Q: What is the target?

A: It is an ASCH domain-containing protein from Candidatus Giovannonibacteria, possibly just one domain of it. The site is a face of strands rich in lysine and arginine, bordered by a helix and several loops.

Q: The binder is an antibody Fv, numbered sequentially along each chain.

Target sequence: MGGGEIELISNNWFNKIAMDHIAIMRKSWGLTDKILSGEKKIESRWYSAKFSPWDKIKKGDMVYFKNSGELVRIKSKVRRVVQFAGLNPKKVKEILYKYGKADGIENNKLSKFYARFKNKKYCILIFFRKSCRDKAV

Starting design: VH: QVQLVESGGGVVQPGRSLRLSCASSGFDFDFYNMHWVRQPPGKGLEWVAFISNNGSEKYYSDSVKGRFTISRDNSKNTVYLQMNSLRAEDTALYYCAREGQGYLPNVGLAYWGQGTLVTVSS VL: EIVLTQSPSSLSASVQDRVTITCRASQVINDDLAWFQQKPGKAPKLLIYAADKLESGVPSRFRGSGSGTDFTLTISSLQPEDFATYYCQQDDSYPWTFGGGTKVDIK

Folding the sequences together gives this model.
Amino acid sequence: MGGGEIELISNNWFNKIAMDHIAIMRKSWGLTDKILSGEKKIESRWYSAKFSPWDKIKKGDMVYFKNSGELVRIKSKVRRVVQFAGLNPKKVKEILYKYGKADGIENNKLSKFYARFKNKKYCILIFFRKSCRDKAV
Amino acid sequence: QVQLVESGGGVVQPGRSLRLSCASSGFDFDFYNMHWVRQPPGKGLEWVAFISNNGSEKYYSDSVKGRFTISRDNSKNTVYLQMNSLRAEDTALYYCAREGQGYLPNVGLAYWGQGTLVTVSS
Amino acid sequence: EIVLTQSPSSLSASVQDRVTITCRASQVINDDLAWFQQKPGKAPKLLIYAADKLESGVPSRFRGSGSGTDFTLTISSLQPEDFATYYCQQDDSYPWTFGGGTKVDIK
């Protein structure tokens, strides 16, 4: 899934490498594997308030993906950003059902993620292109 | 039915200002990034400006940077182009364009208005 | 700034001919290329995005190909309604840029 319970950290040094953004993913959701296969093309992040990287992430930035507790495995370049504020449950459902597949959410799981995010007020959709398989760090 | 309607064009003297508007309907306006593209009479297409769906990200061609400002009002489903310090080379038909619906990062400019003509002459 | 060079600048062809238009980018742009058709007095119409993806509602005789720096638009069987000017456009980097256009005349 692209976010919610695990962090996206901006302007960070990680293992002595400067990184624009680091997306930390739940391993059990298998989303990094879906990025590698090309099935997941969007990273979504959902918030109750305006947290980083709101209004800071832009086209050309790099996002590095890792599973929690593991090394960075994926380097990607941000190609397109769409941000929503003032969300209500109806709008959350519209976004999830429109973008969920590209975000790596299986159709039979959409209602679960709707329930998880329905009260969030902010969403960032990050459309990325995987640049290359990064060296594990 | 996606519809984009530009307005605000006209004939002005060099150095003056105009504000173009692009009224939209038939889609969830706040989902989409928007662009201005211009075409001088008898010439090719020139990209002018970009605004992200929430207005936080803006980019301009070098030919207009510092003189033009793109903006949007999502409550009115409208994109604007404020054009200051107009020059003869700004004479063109100005199109408003919306990005496509696809999930790829490079979805193209799928919807265009009819354009509004700006003529800058003494 | 990325320069797109289209070739040829104009051509004439007969109905049912295969037409090929090329676009060369001044630097690598991966698949960040689109093709547009423009008829006189009309707004441009998107034909192809992401180098080879056919836009909804566009006839299957239009095909985009290429990646990196060299791209091609092919019309497999030219129809009378295909009289138009064709533009390539890159969306890899700002500022976005268009090619100079290729005018296709139907004989």

How does it sit, and how certain is that?

A: All structures and binding effects here are computed estimates that experiments would have to confirm. Heavy-chain Phe31 rests against the target's helix, the CDR-H3 loop lies over the strands, and light-chain aspartates pair with target Arg79 and Arg129.

Q: With aspartate in place of heavy-chain Asn106, does the binder become less sticky?

A: No, it is predicted to become stickier. The asparagine, in CDR-H3, only grazes target Arg129. Aspartate packs against it and forms salt bridges with both Arg129 and Arg79, although heavy-chain Tyr103 loosens from target Ala102. A negative charge in nearly the same shape seems to suit these arginines. This candidate becomes the incumbent, the best design so far.

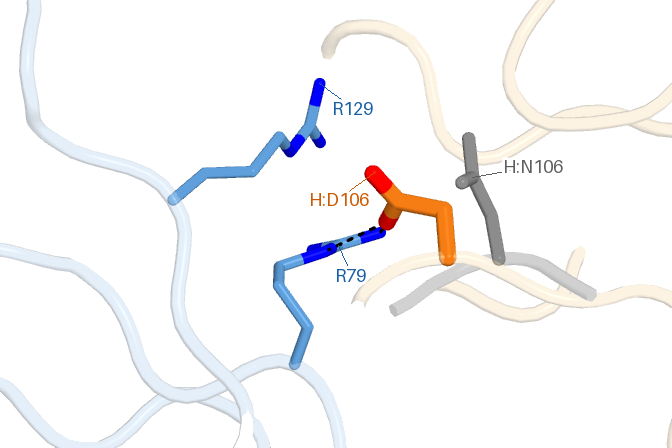
Aspartate in place of heavy-chain Asn106 beside target Arg79 and Arg129, with the old side chain gray, the new one orange and target residues blue. The close-ups each come from a single predicted structure, whose polar contacts are dashed; the text goes by what most predictions agree on, which may be fewer bonds.

Q: Would you expect tyrosine in place of heavy-chain Pro105, with glutamine in place of light-chain Asp91, to destabilise the complex?

A: Yes, it is likely destabilised severely. In the incumbent, Pro105 nestles among target Lys41, Arg79, Phe127, Phe128 and Arg129, while Asp91 in CDR-L3 forms a salt bridge with target Lys59. The candidate has no reliable predicted placement, so its contacts cannot be read. Losing a compact, rigid proline or a charge could each matter. Neither substitution is kept.

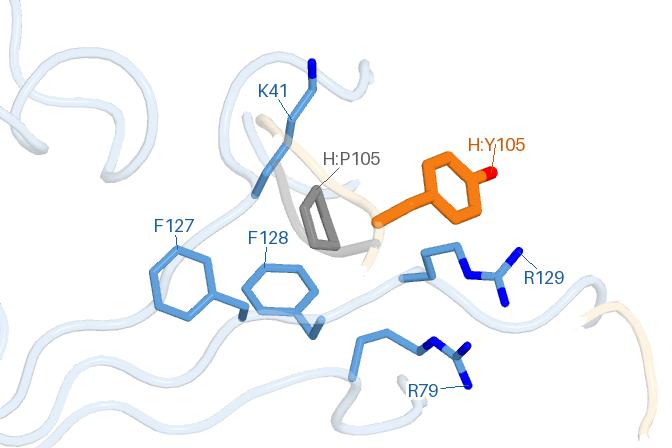
Tyrosine in place of heavy-chain Pro105, laid onto the earlier design's pose, with target Lys41, Arg79, Phe127, Phe128 and Arg129.

Q: With histidine in place of heavy-chain Asn33 and arginine in place of heavy-chain Tyr103, does it bind less or more avidly than the incumbent?

A: More avidly, by prediction. Asn33 in CDR-H1 hardly reaches the target, whereas histidine hydrogen-bonds to the backbone of target Val81 and packs against Val82. Position 103 goes from glancing contacts to no lasting ones. Heavy-chain Glu99 gains a salt bridge with target Arg80, while CDR-H3 backbone hydrogen bonds to that arginine disappear. Histidine's reach is a plausible explanation, but the substitutions are not separated. Both carry forward.

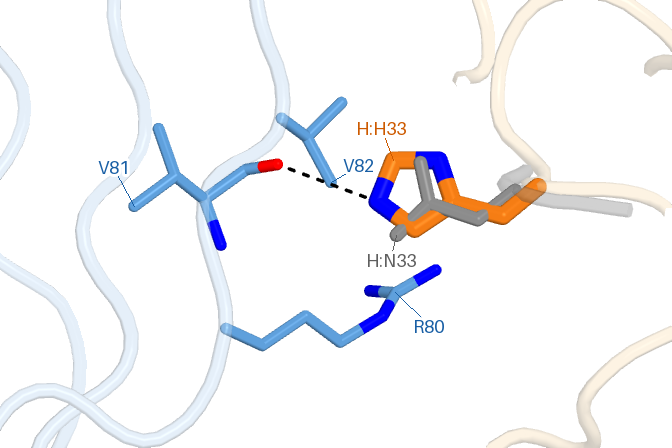
Histidine in place of heavy-chain Asn33, with target Arg80, Val81 and Val82.

Q: Is aspartate in place of light-chain Asn30, with tyrosine in place of light-chain Trp96, expected to be affinity-enhancing or affinity-reducing?

A: It is expected to be enhancing. Asn30 in CDR-L1 merely brushes target Lys77, but aspartate forms a salt bridge with it, and light-chain Asp92 joins in. Trp96 in CDR-L3 has no stable target contact, while tyrosine hydrogen-bonds to target Lys59. Each substitution offers a lysine an oxygen partner, so either may contribute. Both enter the incumbent.

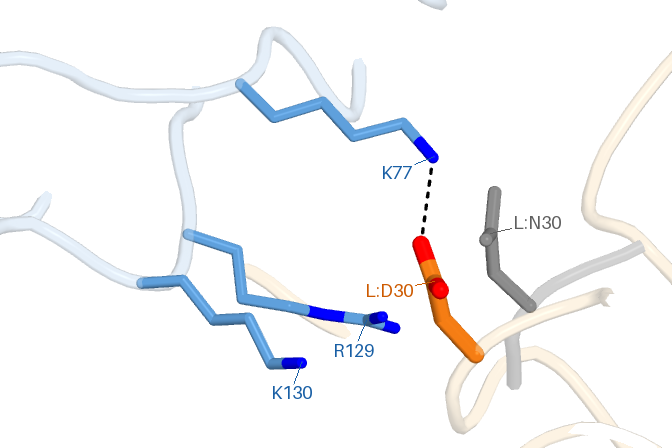
Aspartate in place of light-chain Asn30, with target Lys77, Arg129 and Lys130.

Q: Is binding gained or reduced with glutamine in place of light-chain Asp32?

A: Neither; predicted binding is about unchanged. This CDR-L1 residue trades salt bridges with target Arg79 and Arg129 for packing against Arg79, and light-chain Tyr96 loses its hydrogen bond. Perhaps the charge is dispensable because heavy-chain Asp106 already pairs with both arginines. The incumbent stays.

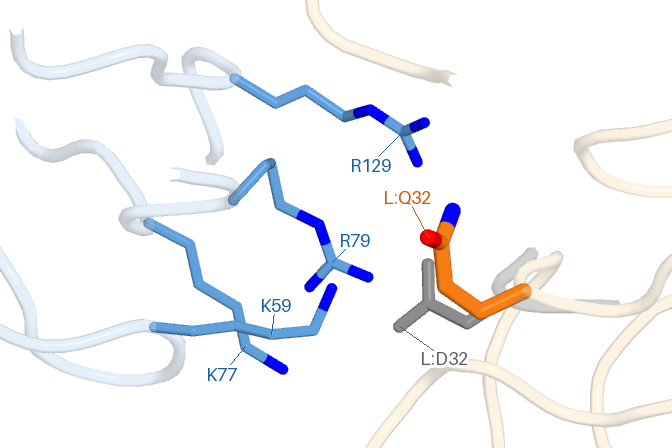
Glutamine in place of light-chain Asp32, with target Lys59, Lys77, Arg79 and Arg129.

Q: Is serine in place of heavy-chain Gly102, together with glutamine in place of light-chain Asp32, a downgrade?

A: No, the prediction is essentially a lateral move. Neither glycine nor serine holds a target contact, and glutamine again exchanges salt bridges for packing. Heavy-chain Gln101 gains a hydrogen bond to target Tyr99, while light-chain Lys53 comes near the like-charged target Arg129. Serine appears tolerated, but neither substitution is adopted.

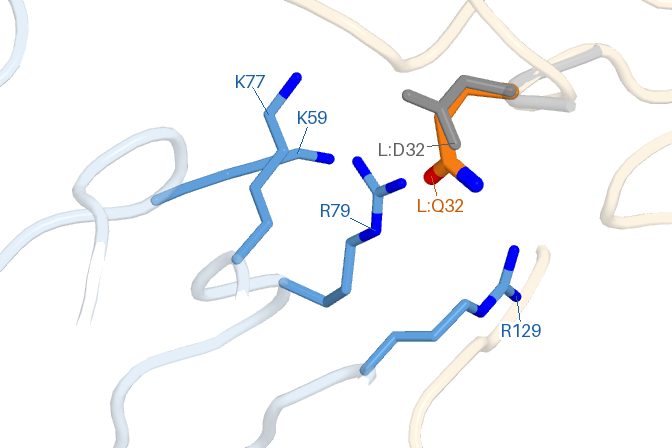
Glutamine in place of light-chain Asp32, with target Lys59, Lys77, Arg79 and Arg129 drawn around it.

Q: With isoleucine in place of heavy-chain Pro105 and glutamate in place of light-chain Tyr96, does the binder become less sticky?

A: Yes, less sticky in the model. Isoleucine retains packing on target Lys41 and Phe127 but loses Arg79, Phe128 and Arg129. Glutamate turns the hydrogen bond with target Lys59 into a salt bridge, and heavy-chain Asp106 gains one with target Arg80. The lost packing may outweigh these, though glutamate could carry its own cost. The incumbent stands.

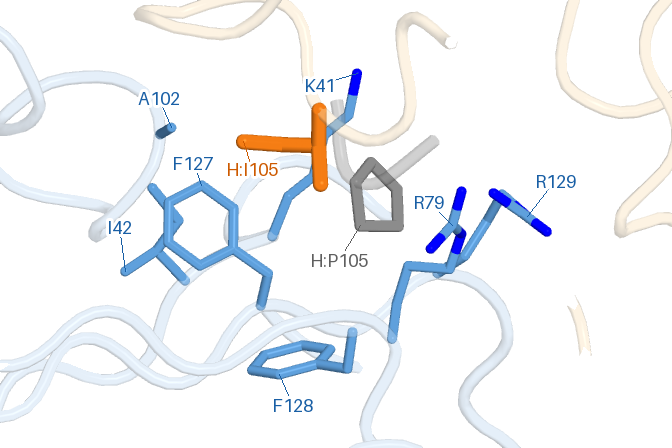
Isoleucine in place of heavy-chain Pro105, with target residues including Lys41, Arg79, Phe127, Phe128 and Arg129.

Q: Would you expect serine in place of heavy-chain Leu104 to destabilise the complex?

A: No, its stability likely stays about the same. Leucine's packing on target Phe127 gives way to a backbone hydrogen bond with target Arg80. Heavy-chain Val107 also settles against Arg80, while heavy-chain Arg103 approaches the like-charged target Lys98. The exchanges may cancel out. Leucine is retained.

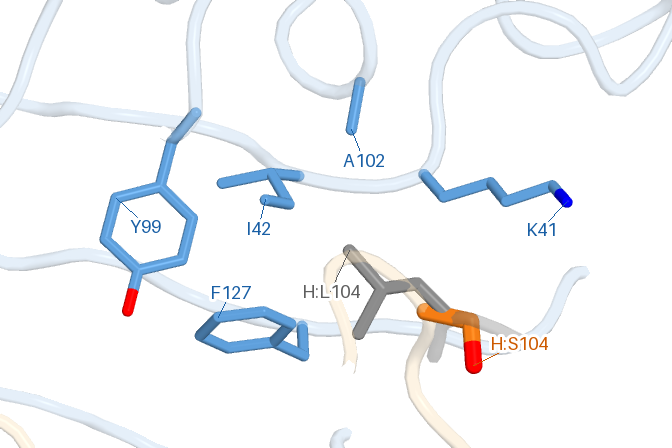
Serine in place of heavy-chain Leu104, with target Lys41, Ile42, Tyr99, Ala102 and Phe127.

Q: With histidine in place of heavy-chain Asn54 and tyrosine in place of light-chain Asp91, does it bind less or more avidly?

A: It is predicted to bind less avidly. Histidine extends this CDR-H2 position's packing from target Gln83 to Trp54 and Ala85 as well. Tyrosine keeps a backbone hydrogen bond to target Lys59 but gives up aspartate's salt bridge and backbone hydrogen bond with target Arg79. Heavy-chain Pro105 also loses much of its packing. Disruption around Arg79 is a possible cause, and both substitutions are dropped.

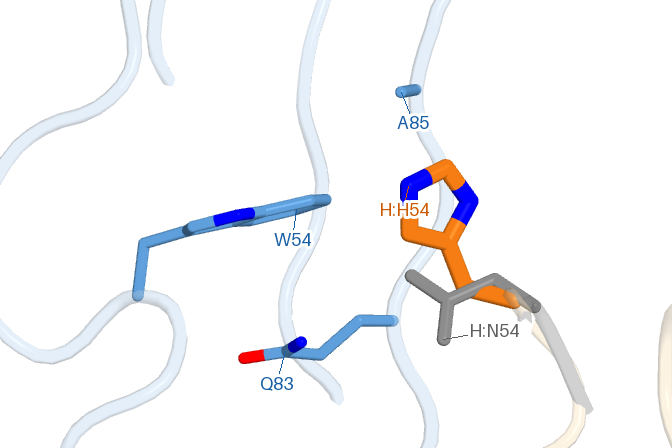
Histidine in place of heavy-chain Asn54, with target Trp54, Gln83 and Ala85.

Q: Is asparagine in place of heavy-chain Phe31, with glycine in place of heavy-chain Leu104, expected to enhance or reduce affinity?

A: It is expected to reduce it. Phenylalanine lies against target Phe84, Lys91, Ile95, Lys98 and Tyr99, whereas asparagine only packs on Phe84 and hydrogen-bonds to Lys91. Glycine makes the same exchange as serine did at 104, and light-chain Asp30 loses its salt bridge. Since serine is tolerated, the missing aromatic ring is the likelier cause, though glycine's flexibility may contribute. The incumbent remains.

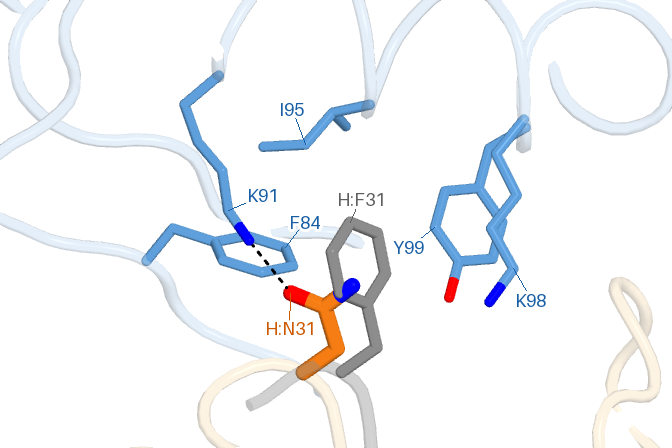
Asparagine in place of heavy-chain Phe31, with target Phe84, Lys91, Ile95, Lys98 and Tyr99.

Q: Is binding gained or reduced with tyrosine in place of heavy-chain His33 and asparagine in place of light-chain Asp92?

A: Predicted binding is greatly reduced. Tyrosine preserves histidine's contacts with target Val81 and Val82 and adds packing on Arg80. Asparagine swaps the salt bridge with target Lys77 for a backbone hydrogen bond to Lys59. The lost charge may matter, but the contacts hardly account for so large a drop. Neither is kept.

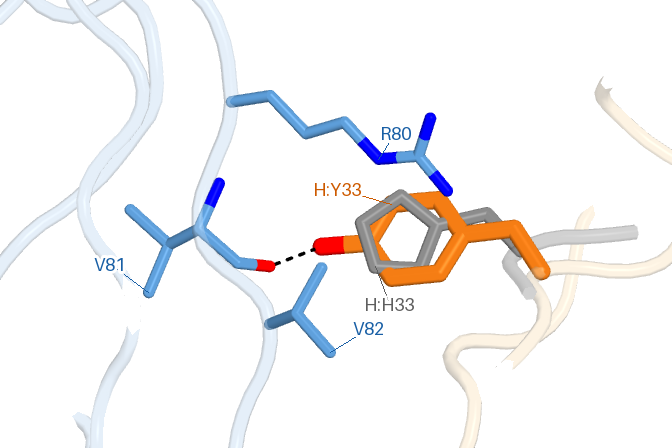
Tyrosine in place of heavy-chain His33, with target Arg80, Val81 and Val82.

Q: Should leucine in place of heavy-chain Asn53, with tryptophan in place of heavy-chain Leu104, be considered a downgrade?

A: Yes, a major predicted downgrade, with no trustworthy binding arrangement. Asn53 in CDR-H2 packs on target Val82 and hydrogen-bonds to the backbone of Gln83, a bond leucine's side chain cannot make. Tryptophan might also be too bulky where Leu104 meets target Phe127. Both explanations are conjecture, and the incumbent holds.

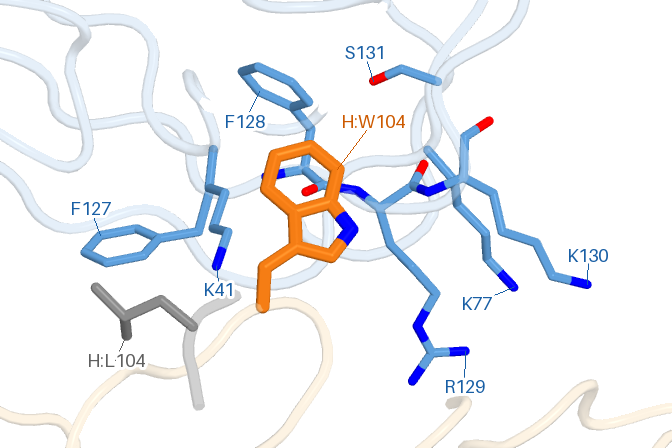
Tryptophan in place of heavy-chain Leu104, laid onto the earlier design's pose, with target residues including Lys41, Phe127, Phe128 and Arg129.

Q: With arginine in place of heavy-chain Pro105 and tyrosine in place of light-chain Asp91, does the binder become less sticky?

A: Yes, far less sticky by prediction. Proline's broad packing vanishes, leaving a positive charge beside target Arg79. Tyrosine again forfeits aspartate's bonds to that arginine, and light-chain Asp92 loses its salt bridge with target Lys77. Repulsion may compound the lost fit. Both are discarded.

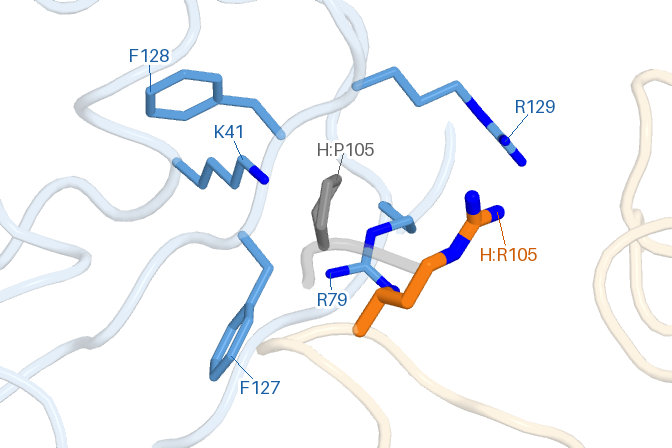
Arginine in place of heavy-chain Pro105, with target Lys41, Arg79, Phe127, Phe128 and Arg129.

Q: Would you expect tyrosine in place of heavy-chain His33, with asparagine in place of heavy-chain Ser56, to destabilise the complex?

A: Yes, it is likely strongly destabilised. Tyrosine keeps the hydrogen bond to target Val81, packing on Arg80 and Val81 instead of Val82. Asparagine in CDR-H2 loses serine's hydrogen bond to target Asp55. These modest changes explain little. Both candidates carrying Tyr33 fare very poorly, which casts suspicion on the larger ring without isolating it. The incumbent is unchanged.

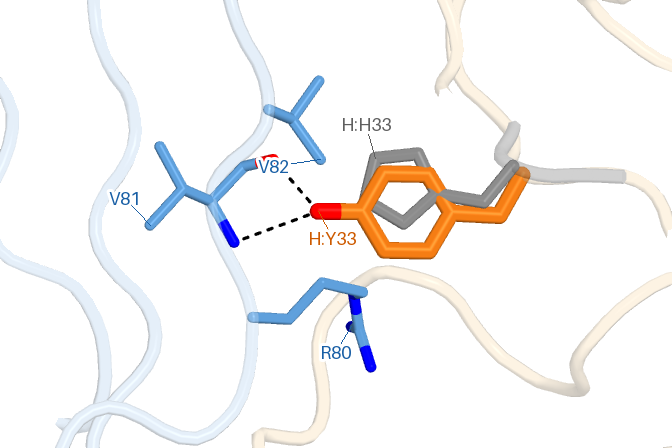
Tyrosine in place of heavy-chain His33, beside target Arg80, Val81 and Val82.

Q: Which design is best overall?

A: The one with heavy-chain His33, Arg103 and Asp106 and light-chain Asp30 and Tyr96. It is predicted to bind far better than the start, with a confidently modelled interface.

Final design: VH: QVQLVESGGGVVQPGRSLRLSCASSGFDFDFYHMHWVRQPPGKGLEWVAFISNNGSEKYYSDSVKGRFTISRDNSKNTVYLQMNSLRAEDTALYYCAREGQGRLPDVGLAYWGQGTLVTVSS VL: EIVLTQSPSSLSASVQDRVTITCRASQVIDDDLAWFQQKPGKAPKLLIYAADKLESGVPSRFRGSGSGTDFTLTISSLQPEDFATYYCQQDDSYPYTFGGGTKVDIK

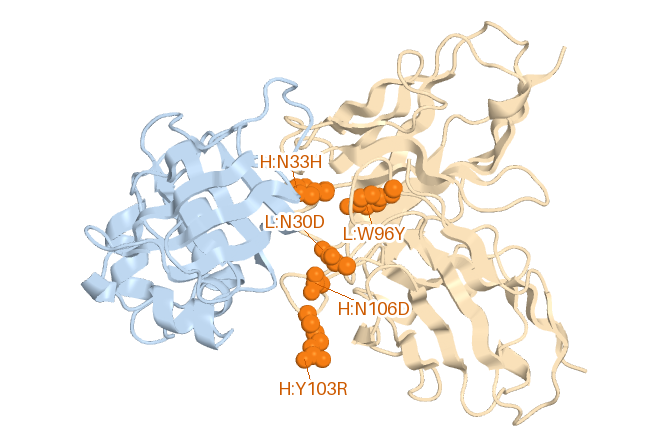
The whole final complex, with the target pale blue, the binder pale orange and side chains that differ from the start as orange spheres.

Q: What does this target want from a binder?

A: The predictions favor acidic side chains facing its basic strands, most clearly heavy-chain Asp106 against target Arg79 and Arg129. Heavy-chain Glu99 pairs with target Arg80, light-chain Asp91 with Arg79, and light-chain Asp30 and Asp92 with Lys77. Not every salt bridge counts, as light-chain Asp32 can become glutamine.

They also favor an aromatic ring at heavy-chain 31 against the helix and a compact proline at heavy-chain 105 beside target Phe127. Heavy-chain His33 and Asn53 supply hydrogen bonds to the strand backbone, and light-chain Tyr96 supplies one to target Lys59. Heavy-chain 102 and 104 accept serine.

The warnings all come from paired substitutions, so they are tentative: avoid replacing heavy-chain Pro105 or Phe31, putting tyrosine at heavy-chain 33, combining leucine at heavy-chain 53 with tryptophan at 104, or removing the charge at light-chain 91 or 92.